Fitting a nanobody to a phage head-tail connector protein

A glutamate sits on one helix of the phage gp6-like head-tail connector protein from Bacillales, its charged side chain flanked in sequence by a leucine and a tyrosine. It belongs to a site made of helices and a short loop, and our binder for that site is a 124-residue nanobody. All the structures and binding effects here are computed, and it would take experiments to confirm them.

Target sequence: MDLELLKGFLRIDGSEDDEILAALITSAKNKMLRAGVPEPKDEGSKAQYDIAIMMQVKLEYDPLTGIEIDRLNKAITGTILQLREYGGERDSDIQSSKDIP

Starting nanobody: EVQLVESGGGVVQPGGSLRLSCAASGFSLSDFAVYWYRQAAGIERELIASIRLFGLISYVDSVKGRFTISRDNSENTMYLQMNSLRAEDTGLYYCAALNTGGYPDISELYKLYWGQGTLVTVSS

The two are predicted to dock like this:
């Protein structure tokens, strides 16, 4: 994930915390892996994955209210569950019926 | 069972000091971000101090230089040292801990745990 994209998401203008932000990205990727979500290769899943990384970094970097933490946690958890479902099915999907409404 | 229990609240004169403690049980505090919030009567709960991952520490401006957040992972306890107390510091003080990776279960990831609160009254 691009550090400048993360800094835009966090509304950071300087570079004083670049080393901390890079470490937070690495930590978030490790947490995704422990949650059963390796970094995806396809563009759609990668975009969701990167958003989950940025939300995790925001949770750990910004001094947030309890309401903000709860909201981010629900978004992160939902994204992880969705990525686990897609990742598990994509490699072994032989079923003719797709997940279509 | 995961619990946070605050202690150390009480009545103190303006200019005095108090040290709040928040003991954690059922989990190791070392992998958690830690927070102190306060709530004055009729006002929303305010974040006043935090220790986040990589030792990031933040304070609200009204307590900077007067309050110090700390933790002792060997005692599984976080602290708030409050000096130079003022009448406007009166309120319920809550500790909170954010699970930043202490559990592998997704339902516990980034879960925010709350204590019951301890009352601080600053009055002459």
């Amino acid at each position: 994930m691009d550090l400048e994209l993360l800094k835009g998401f966090l509304r950071i203008d300087g570079s004083e915390d670049d080393e901390i932000l890079a470490a937070l990205i690495t930590s978030a990727k490790n947490k995704m892996l422990r949650a059963g979500v390796p970094e995806p290769k396809d563009e759609g899943s990668k975009a969701q994955y990167d958003i989950a990384i940025m939300m995790q970094v925001k949770l750990e970097y910004d001094p947030l209210t309890g309401i903000e933490i709860d909201r981010l946690n629900k978004a992160i958890t939902g994204t992880i569950l969705q990525l686990r479902e897609y990742g598990g099915e994509r490699d072994s999907d032989i079923q003719s019926s797709k997940d279509i409404p | 069972e995961v619990q946070l229990v605050e202690s150390g609240g009480g009545v103190v004169q303006p200019g005095g000091s108090l040290r709040l403690s928040c003991a954690a049980s059922g989990f190791s505090l070392s992998d958690f971000a830690v927070y102190w919030y306060r709530q004055a009567a009729g006002i929303e709960r305010e974040l006043i101090a935090s220790i986040r991952l990589f030792g990031l520490i933040s304070y609200v401006d009204s307590v900077k230089g007067r309050f110090t957040i700390s933790r002792d992972n060997s005692e599984n306890t976080m602290y708030l040292q409050m000096n130079s107390l003022r009448a406007e510091d009166t309120g319920l003080y809550y500790c909170a801990a954010l699970n930043t990776g202490g559990y592998p279960d997704i339902s516990e990831l980034y879960k925010l745990y709350w204590g019951q609160g301890t009352l601080v009254t600053v009055s002459s």

Residues are numbered sequentially along each chain, without an antibody numbering scheme, and the target's glutamate is Glu60. In the starting model, the nanobody's CDR2 and CDR3 loops both reach it, while framework residues meet the target's loop. Each design is made from the best design so far.

If we introduce Y110R, we see much looser predicted binding. In the starting nanobody, Tyr110 of CDR3 hydrogen bonds to the target's Gln56 and Glu60 and rests against Leu59, Asn73 and Ile76. Arginine might seem a natural partner for a glutamate, but the variant cannot be placed reliably on the target. A flexible, charged chain is probably a poor replacement for the ring.

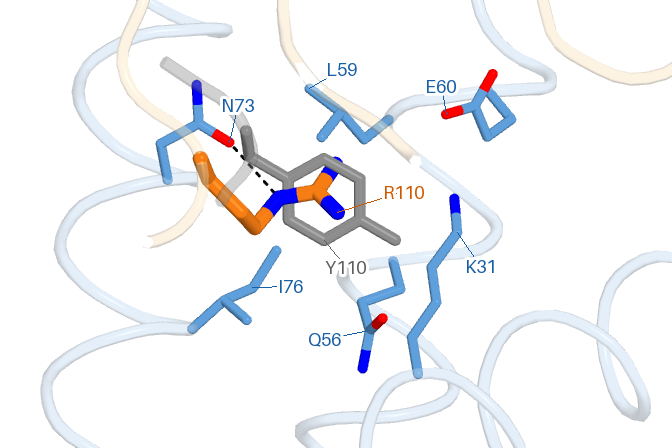
Y110R near target Gln56, Leu59 and Glu60, with the old side chain in gray, the new one in orange and target residues in blue. Only one of the repeated predictions is pictured each time, with dashes for its possible hydrogen bonds; only those that persist from model to model count as bonds in the text.

For the R52E+I106V variant, predicted affinity falls sharply relative to the starting design. Arg52 in CDR2 hydrogen bonds to the target's backbone at Glu60 and Tyr61 and lies against Asp62. Ile106 in CDR3 covers the target's Thr77, Ile80 and Leu81. One substitution brings negative charge to an acidic stretch and the other trims a hydrophobic side chain, so either could be responsible.

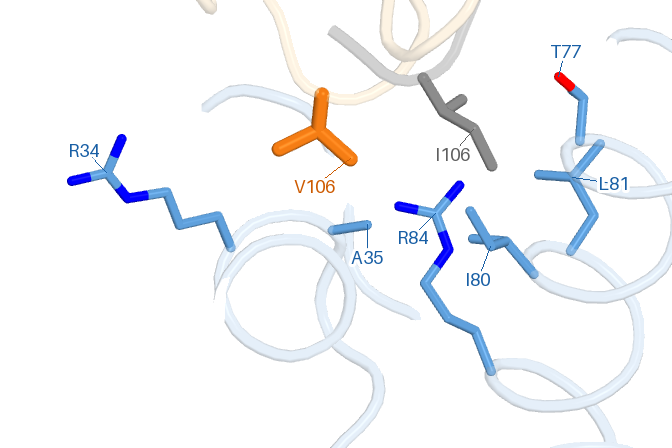
I106V beside target Thr77, Ile80 and Leu81.

In the models, the T100I variant seems to bind more strongly than the starting design, and it becomes the best design so far. This CDR3 position keeps its backbone hydrogen bond to the target's Lys31, while both it and the nanobody's Arg52 lose their packing against target Glu60. These contacts do not explain the gain.

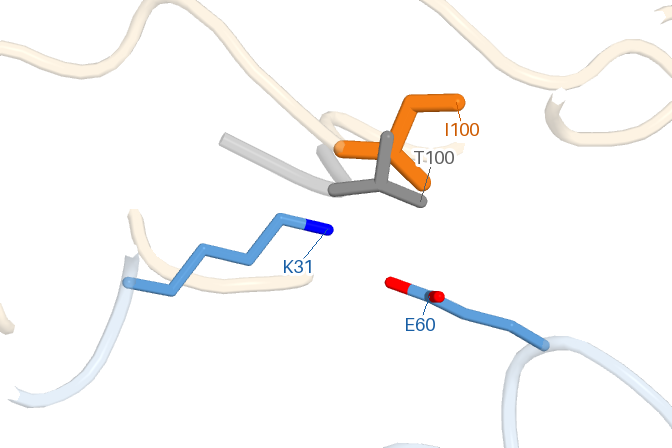
T100I with target Lys31 and Glu60.

Judged against the best design so far, the Y110F variant's predicted hold on the target is far looser. Phenylalanine keeps the ring of the nanobody's Tyr110 but lacks the hydroxyl that bonds to the target's Gln56 and Glu60. No convincing complex emerges after this small deletion, which suggests that the polar tip is an important part of the fit.

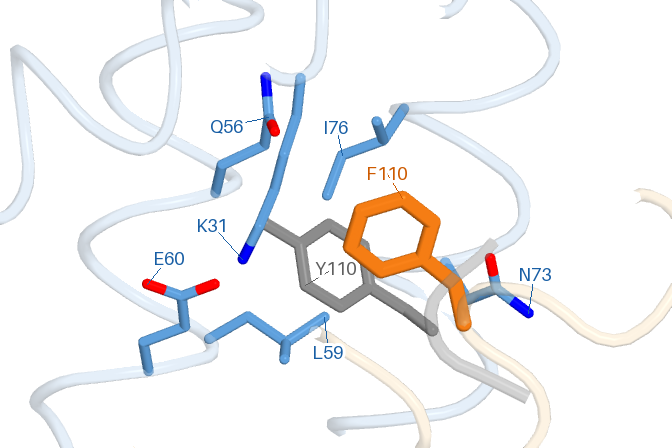
Y110F overlaid on the earlier design's pose, near target Gln56 and Glu60.

Against the target, the L109I form is predicted to perform far worse than the best design so far. Leu109 in CDR3 only grazes the target's Asn73, Ile76 and Ile80, so its contacts offer little explanation. Isoleucine branches closer to the backbone, which might disturb the loop right beside the nanobody's Tyr110.

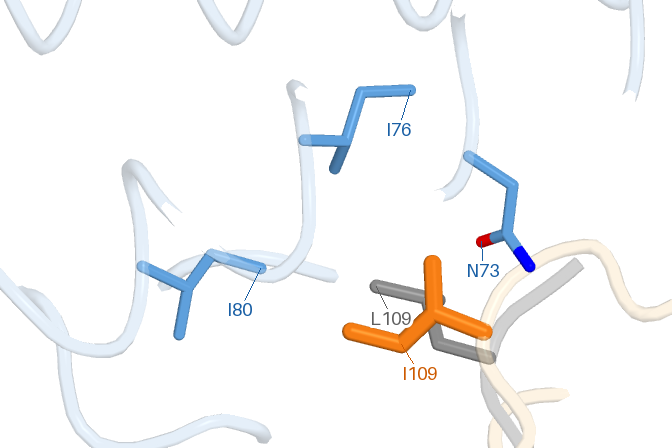
L109I alongside target Asn73, Ile76 and Ile80.

If we introduce L53D+I100Q, modelled binding becomes much looser. Leu53 in CDR2 leans on the target's Leu24, and the nanobody's Ile100 bonds through its backbone to target Lys31. Both hydrophobic side chains become polar, and an aspartate could be uncomfortable near the target's Leu24 and Glu60. The two effects cannot be separated here.

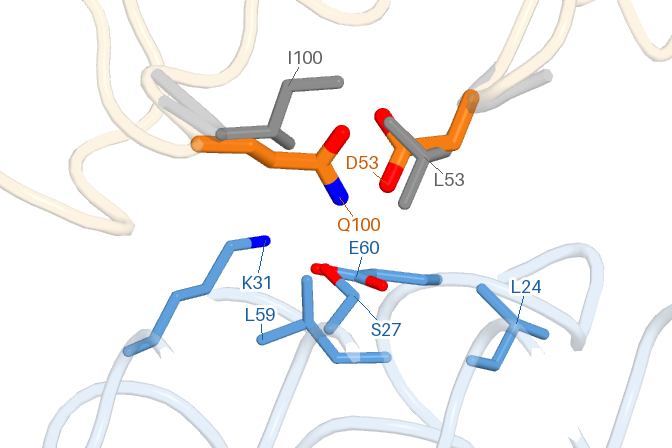
L53D+I100Q overlaid on the earlier design's pose, with target Leu24, Lys31 and Glu60.

For the L53V variant, computed affinity rises greatly relative to the best design so far. The nanobody's Val53 keeps the contact that leucine makes with the target's Leu24 and adds one with Glu60. A compact, nonpolar side chain may let CDR2 settle more snugly against these helices. L53V is carried forward with T100I.

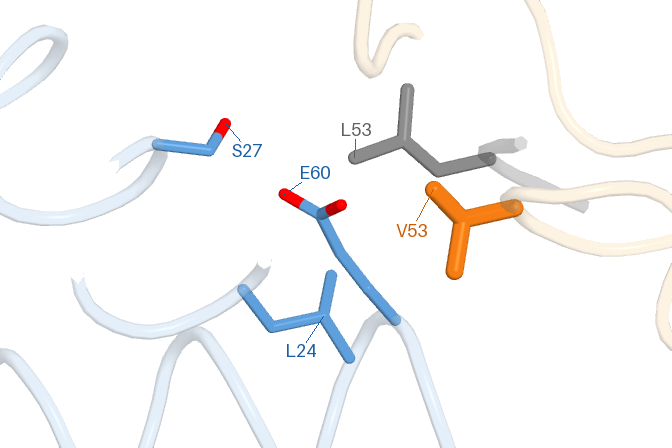
L53V among target Leu24, Ser27 and Glu60.

It seems from the prediction that the L112Q variant binds far less strongly than the best design so far. Leu112 in CDR3 sits against the target's Ile69, a simple pairing of hydrophobic side chains. Glutamine yields no dependable bound arrangement, plausibly because its amide would give up water without finding a hydrogen bond partner on the isoleucine side chain.

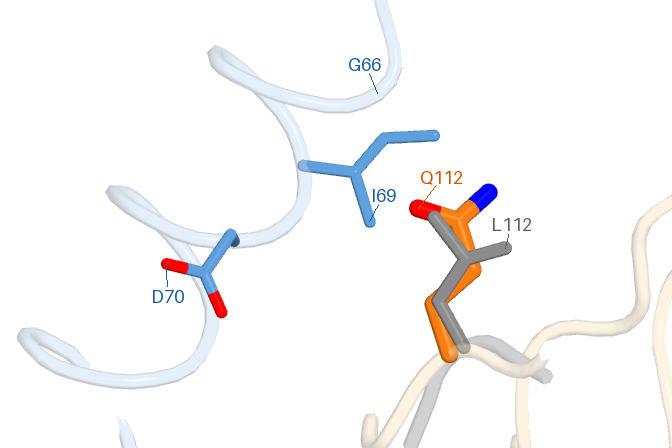
L112Q next to target Gly66, Ile69 and Asp70.

Judged against the best design so far, the R52L+P104Q variant's modelled hold is much looser. At this stage the nanobody's Arg52 bonds to the backbone of target Tyr61 and lies along Tyr61, Asp62 and Pro63. Pro104 in CDR3 merely brushes the target's Arg34 and Ala35. Leucine's side chain cannot supply that hydrogen bond, but replacing proline may also alter CDR3, so the cause remains open.

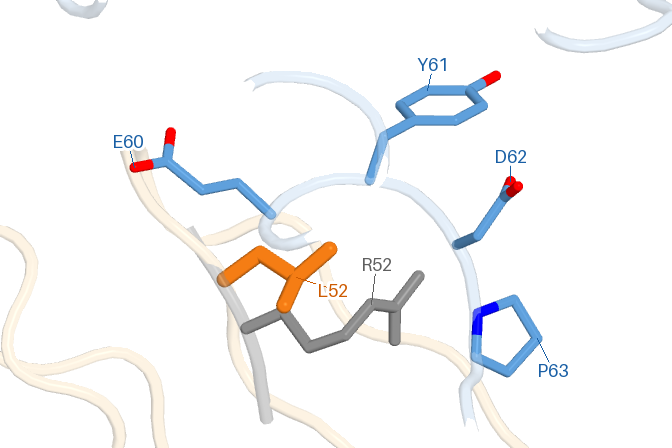
R52L beside target Tyr61, Asp62 and Pro63.

The R52S form is expected to perform far worse against the target than the best design so far. Here the nanobody's arginine is the only residue replaced. Serine can donate a hydrogen bond, but it is probably too short to reach the backbone of target Tyr61, and it offers no positive charge to nearby Asp62.

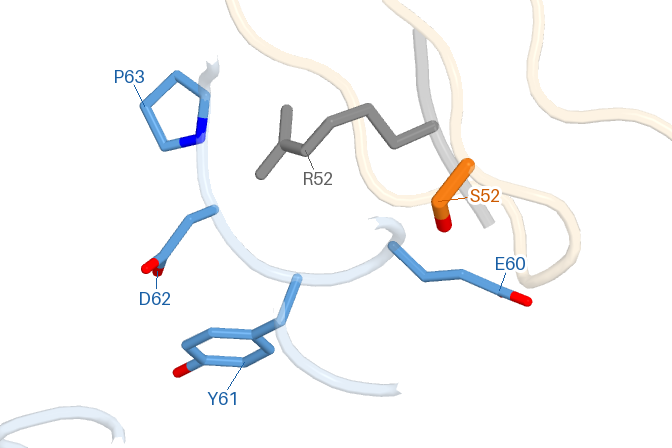
R52S with the target stretch from Glu60 to Pro63.

If we introduce L98K, we see far looser predicted binding. Leu98 in CDR3 touches the target's Leu59 and Ile69, both hydrophobic. The lysine variant has no trustworthy placement, and a likely reason is the cost of burying a charge against side chains that cannot compensate for it.

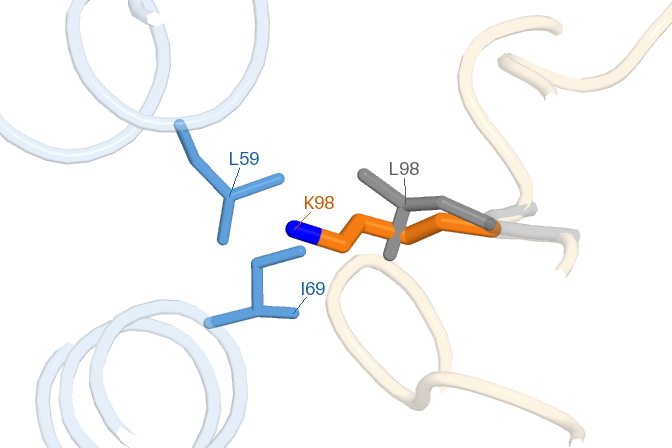
L98K overlaid on the earlier design's pose, near target Leu59 and Ile69.

For the V53H variant, predicted affinity falls relative to the best design so far. Like valine, histidine contacts the target's Leu24 and Glu60. It even adds a hydrogen bond to Glu60, and the nanobody's Leu56 gains a contact with target Ile20. The added contacts do not account for the decline, though a larger, more polar ring may cost more to bury than they repay. Valine stays.

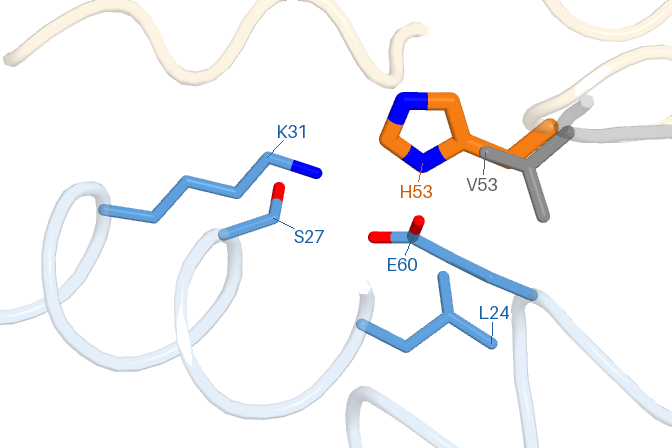
V53H among target Leu24, Lys31 and Glu60.

In the models, the R52E variant seems to bind much less strongly than the best design so far. Tried without I106V, this charge reversal is damaging by itself. Glutamate cannot replace arginine's hydrogen bond to the backbone of target Tyr61, and it would probably be repelled by the target's Glu60 and Asp62.

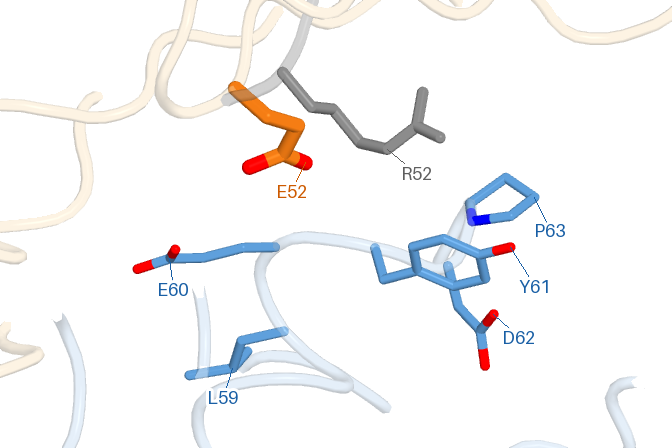
R52E near target Glu60, Tyr61 and Asp62.

Judged against the best design so far, the F54W variant's computed hold on the target is far looser. Phe54 in CDR2 lies on a hydrophobic helix face formed by the target's Ile20, Ala23 and Leu24. Tryptophan is also aromatic, yet it gives no well-defined complex. Its larger ring system may simply not fit the space.

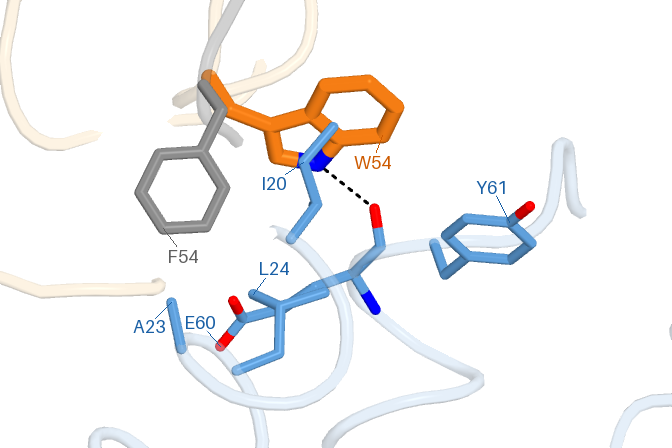
F54W beside target Ile20, Ala23 and Leu24.

Against the target, the I100Y form is predicted to perform much worse than the best design so far. In that design, the nanobody's Ile100 bonds through its backbone to target Lys31 and also touches Glu60. Tyrosine has the same backbone atoms to offer, so the trouble presumably comes from its bulky ring crowding the interface or shifting the loop.

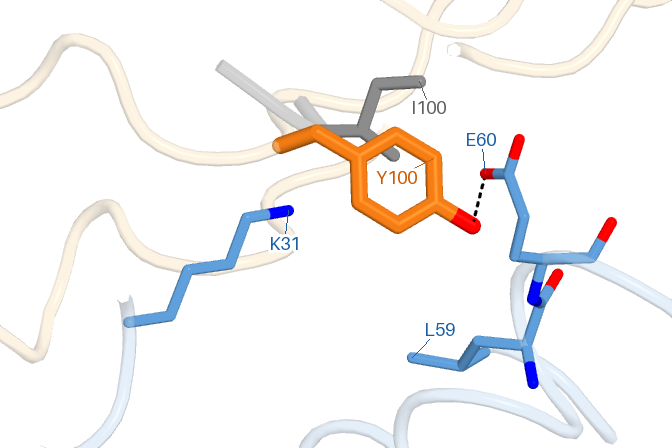
I100Y with target Lys31, Leu59 and Glu60.

If we introduce P104L+I106W, we see tighter predicted binding, and both substitutions are carried forward. Beforehand, the nanobody's Ile106 touches the target's Ile80 and Leu81. Tryptophan keeps these and extends to Ala35, Thr77 and Arg84. The nanobody's Pro104 skims target Arg34 and Ala35, whereas Leu104 makes no lasting contact, although its neighbour Tyr103 now meets Arg34. Broader coverage by tryptophan is an appealing explanation, but removing proline may also reshape CDR3, and neither substitution is tested alone.

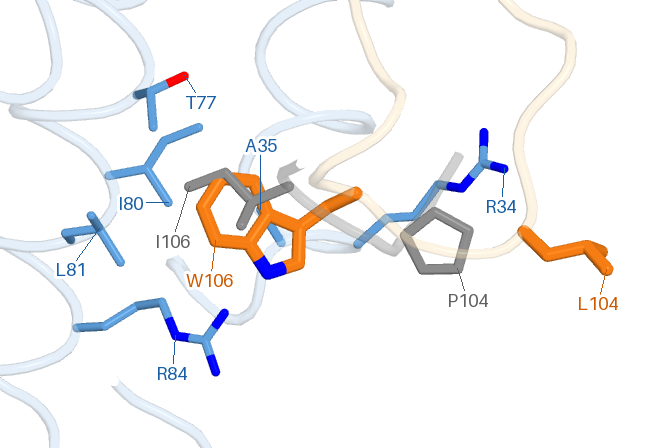
P104L+I106W near target Arg34, Ala35, Ile80, Leu81 and Arg84.

For the R52V+Y110L variant, expected affinity falls steeply relative to the best design so far. The nanobody's Arg52 now bonds to the backbone of target Tyr61 and Asp62, while its Tyr110 still bonds to target Gln56 and Glu60. Neither replacement side chain can form hydrogen bonds. Since each position has already proved sensitive by itself, both may contribute to the loss.

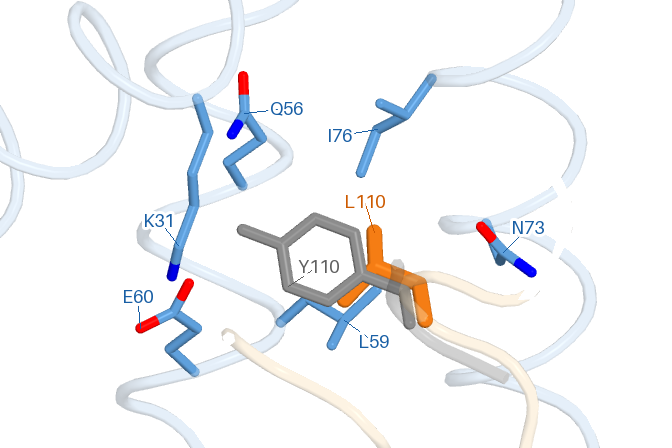
Y110L overlaid on the earlier design's pose, with target Gln56, Leu59 and Glu60.

The best design overall is L53V+T100I+P104L+I106W. It is predicted to bind far better than the starting nanobody, and its interface is modelled with confidence.

Final nanobody: EVQLVESGGGVVQPGGSLRLSCAASGFSLSDFAVYWYRQAAGIERELIASIRVFGLISYVDSVKGRFTISRDNSENTMYLQMNSLRAEDTGLYYCAALNIGGYLDWSELYKLYWGQGTLVTVSS

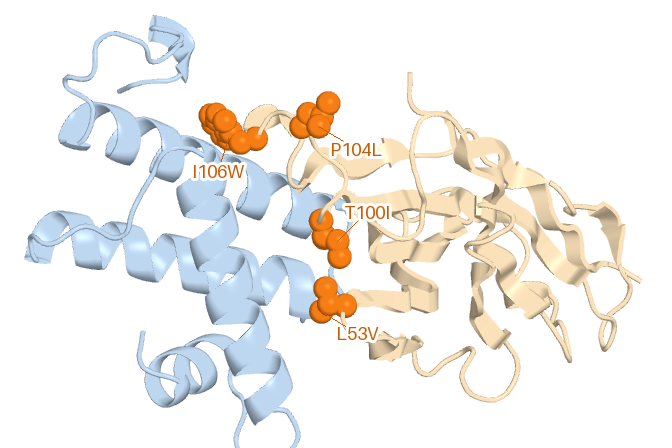
The whole final complex, with the target in pale blue, the nanobody in pale orange and the side chains that differ from the start as orange spheres.

The predictions favor a binder that meets this target's acidic stretch with well-placed hydrogen bond donors. That means tyrosine at nanobody position 110, with its hydroxyl reaching target Gln56 and Glu60, and arginine at position 52, bonding to the target's backbone at Tyr61 and Asp62.

Around these, they favor hydrophobic side chains sized to each patch. In CDR2, a small Val53 suits target Leu24 and Glu60, and Phe54 suits the helix face at Ile20, Ala23 and Leu24. In CDR3, Leu98 and Leu112 cover target Leu59 and Ile69, and Ile100 fits beside Lys31 and Glu60. There is room for something larger near target Ile80 and Leu81, where the nanobody's Trp106 does well when paired with Leu104.

The models argue against replacing the nanobody's Arg52 or Tyr110, putting charged or polar groups at 98 or 112, introducing bulkier rings at 53, 54 or 100, and changing the branching of Leu109. An extra hydrogen bond alone is no guarantee of better predicted binding.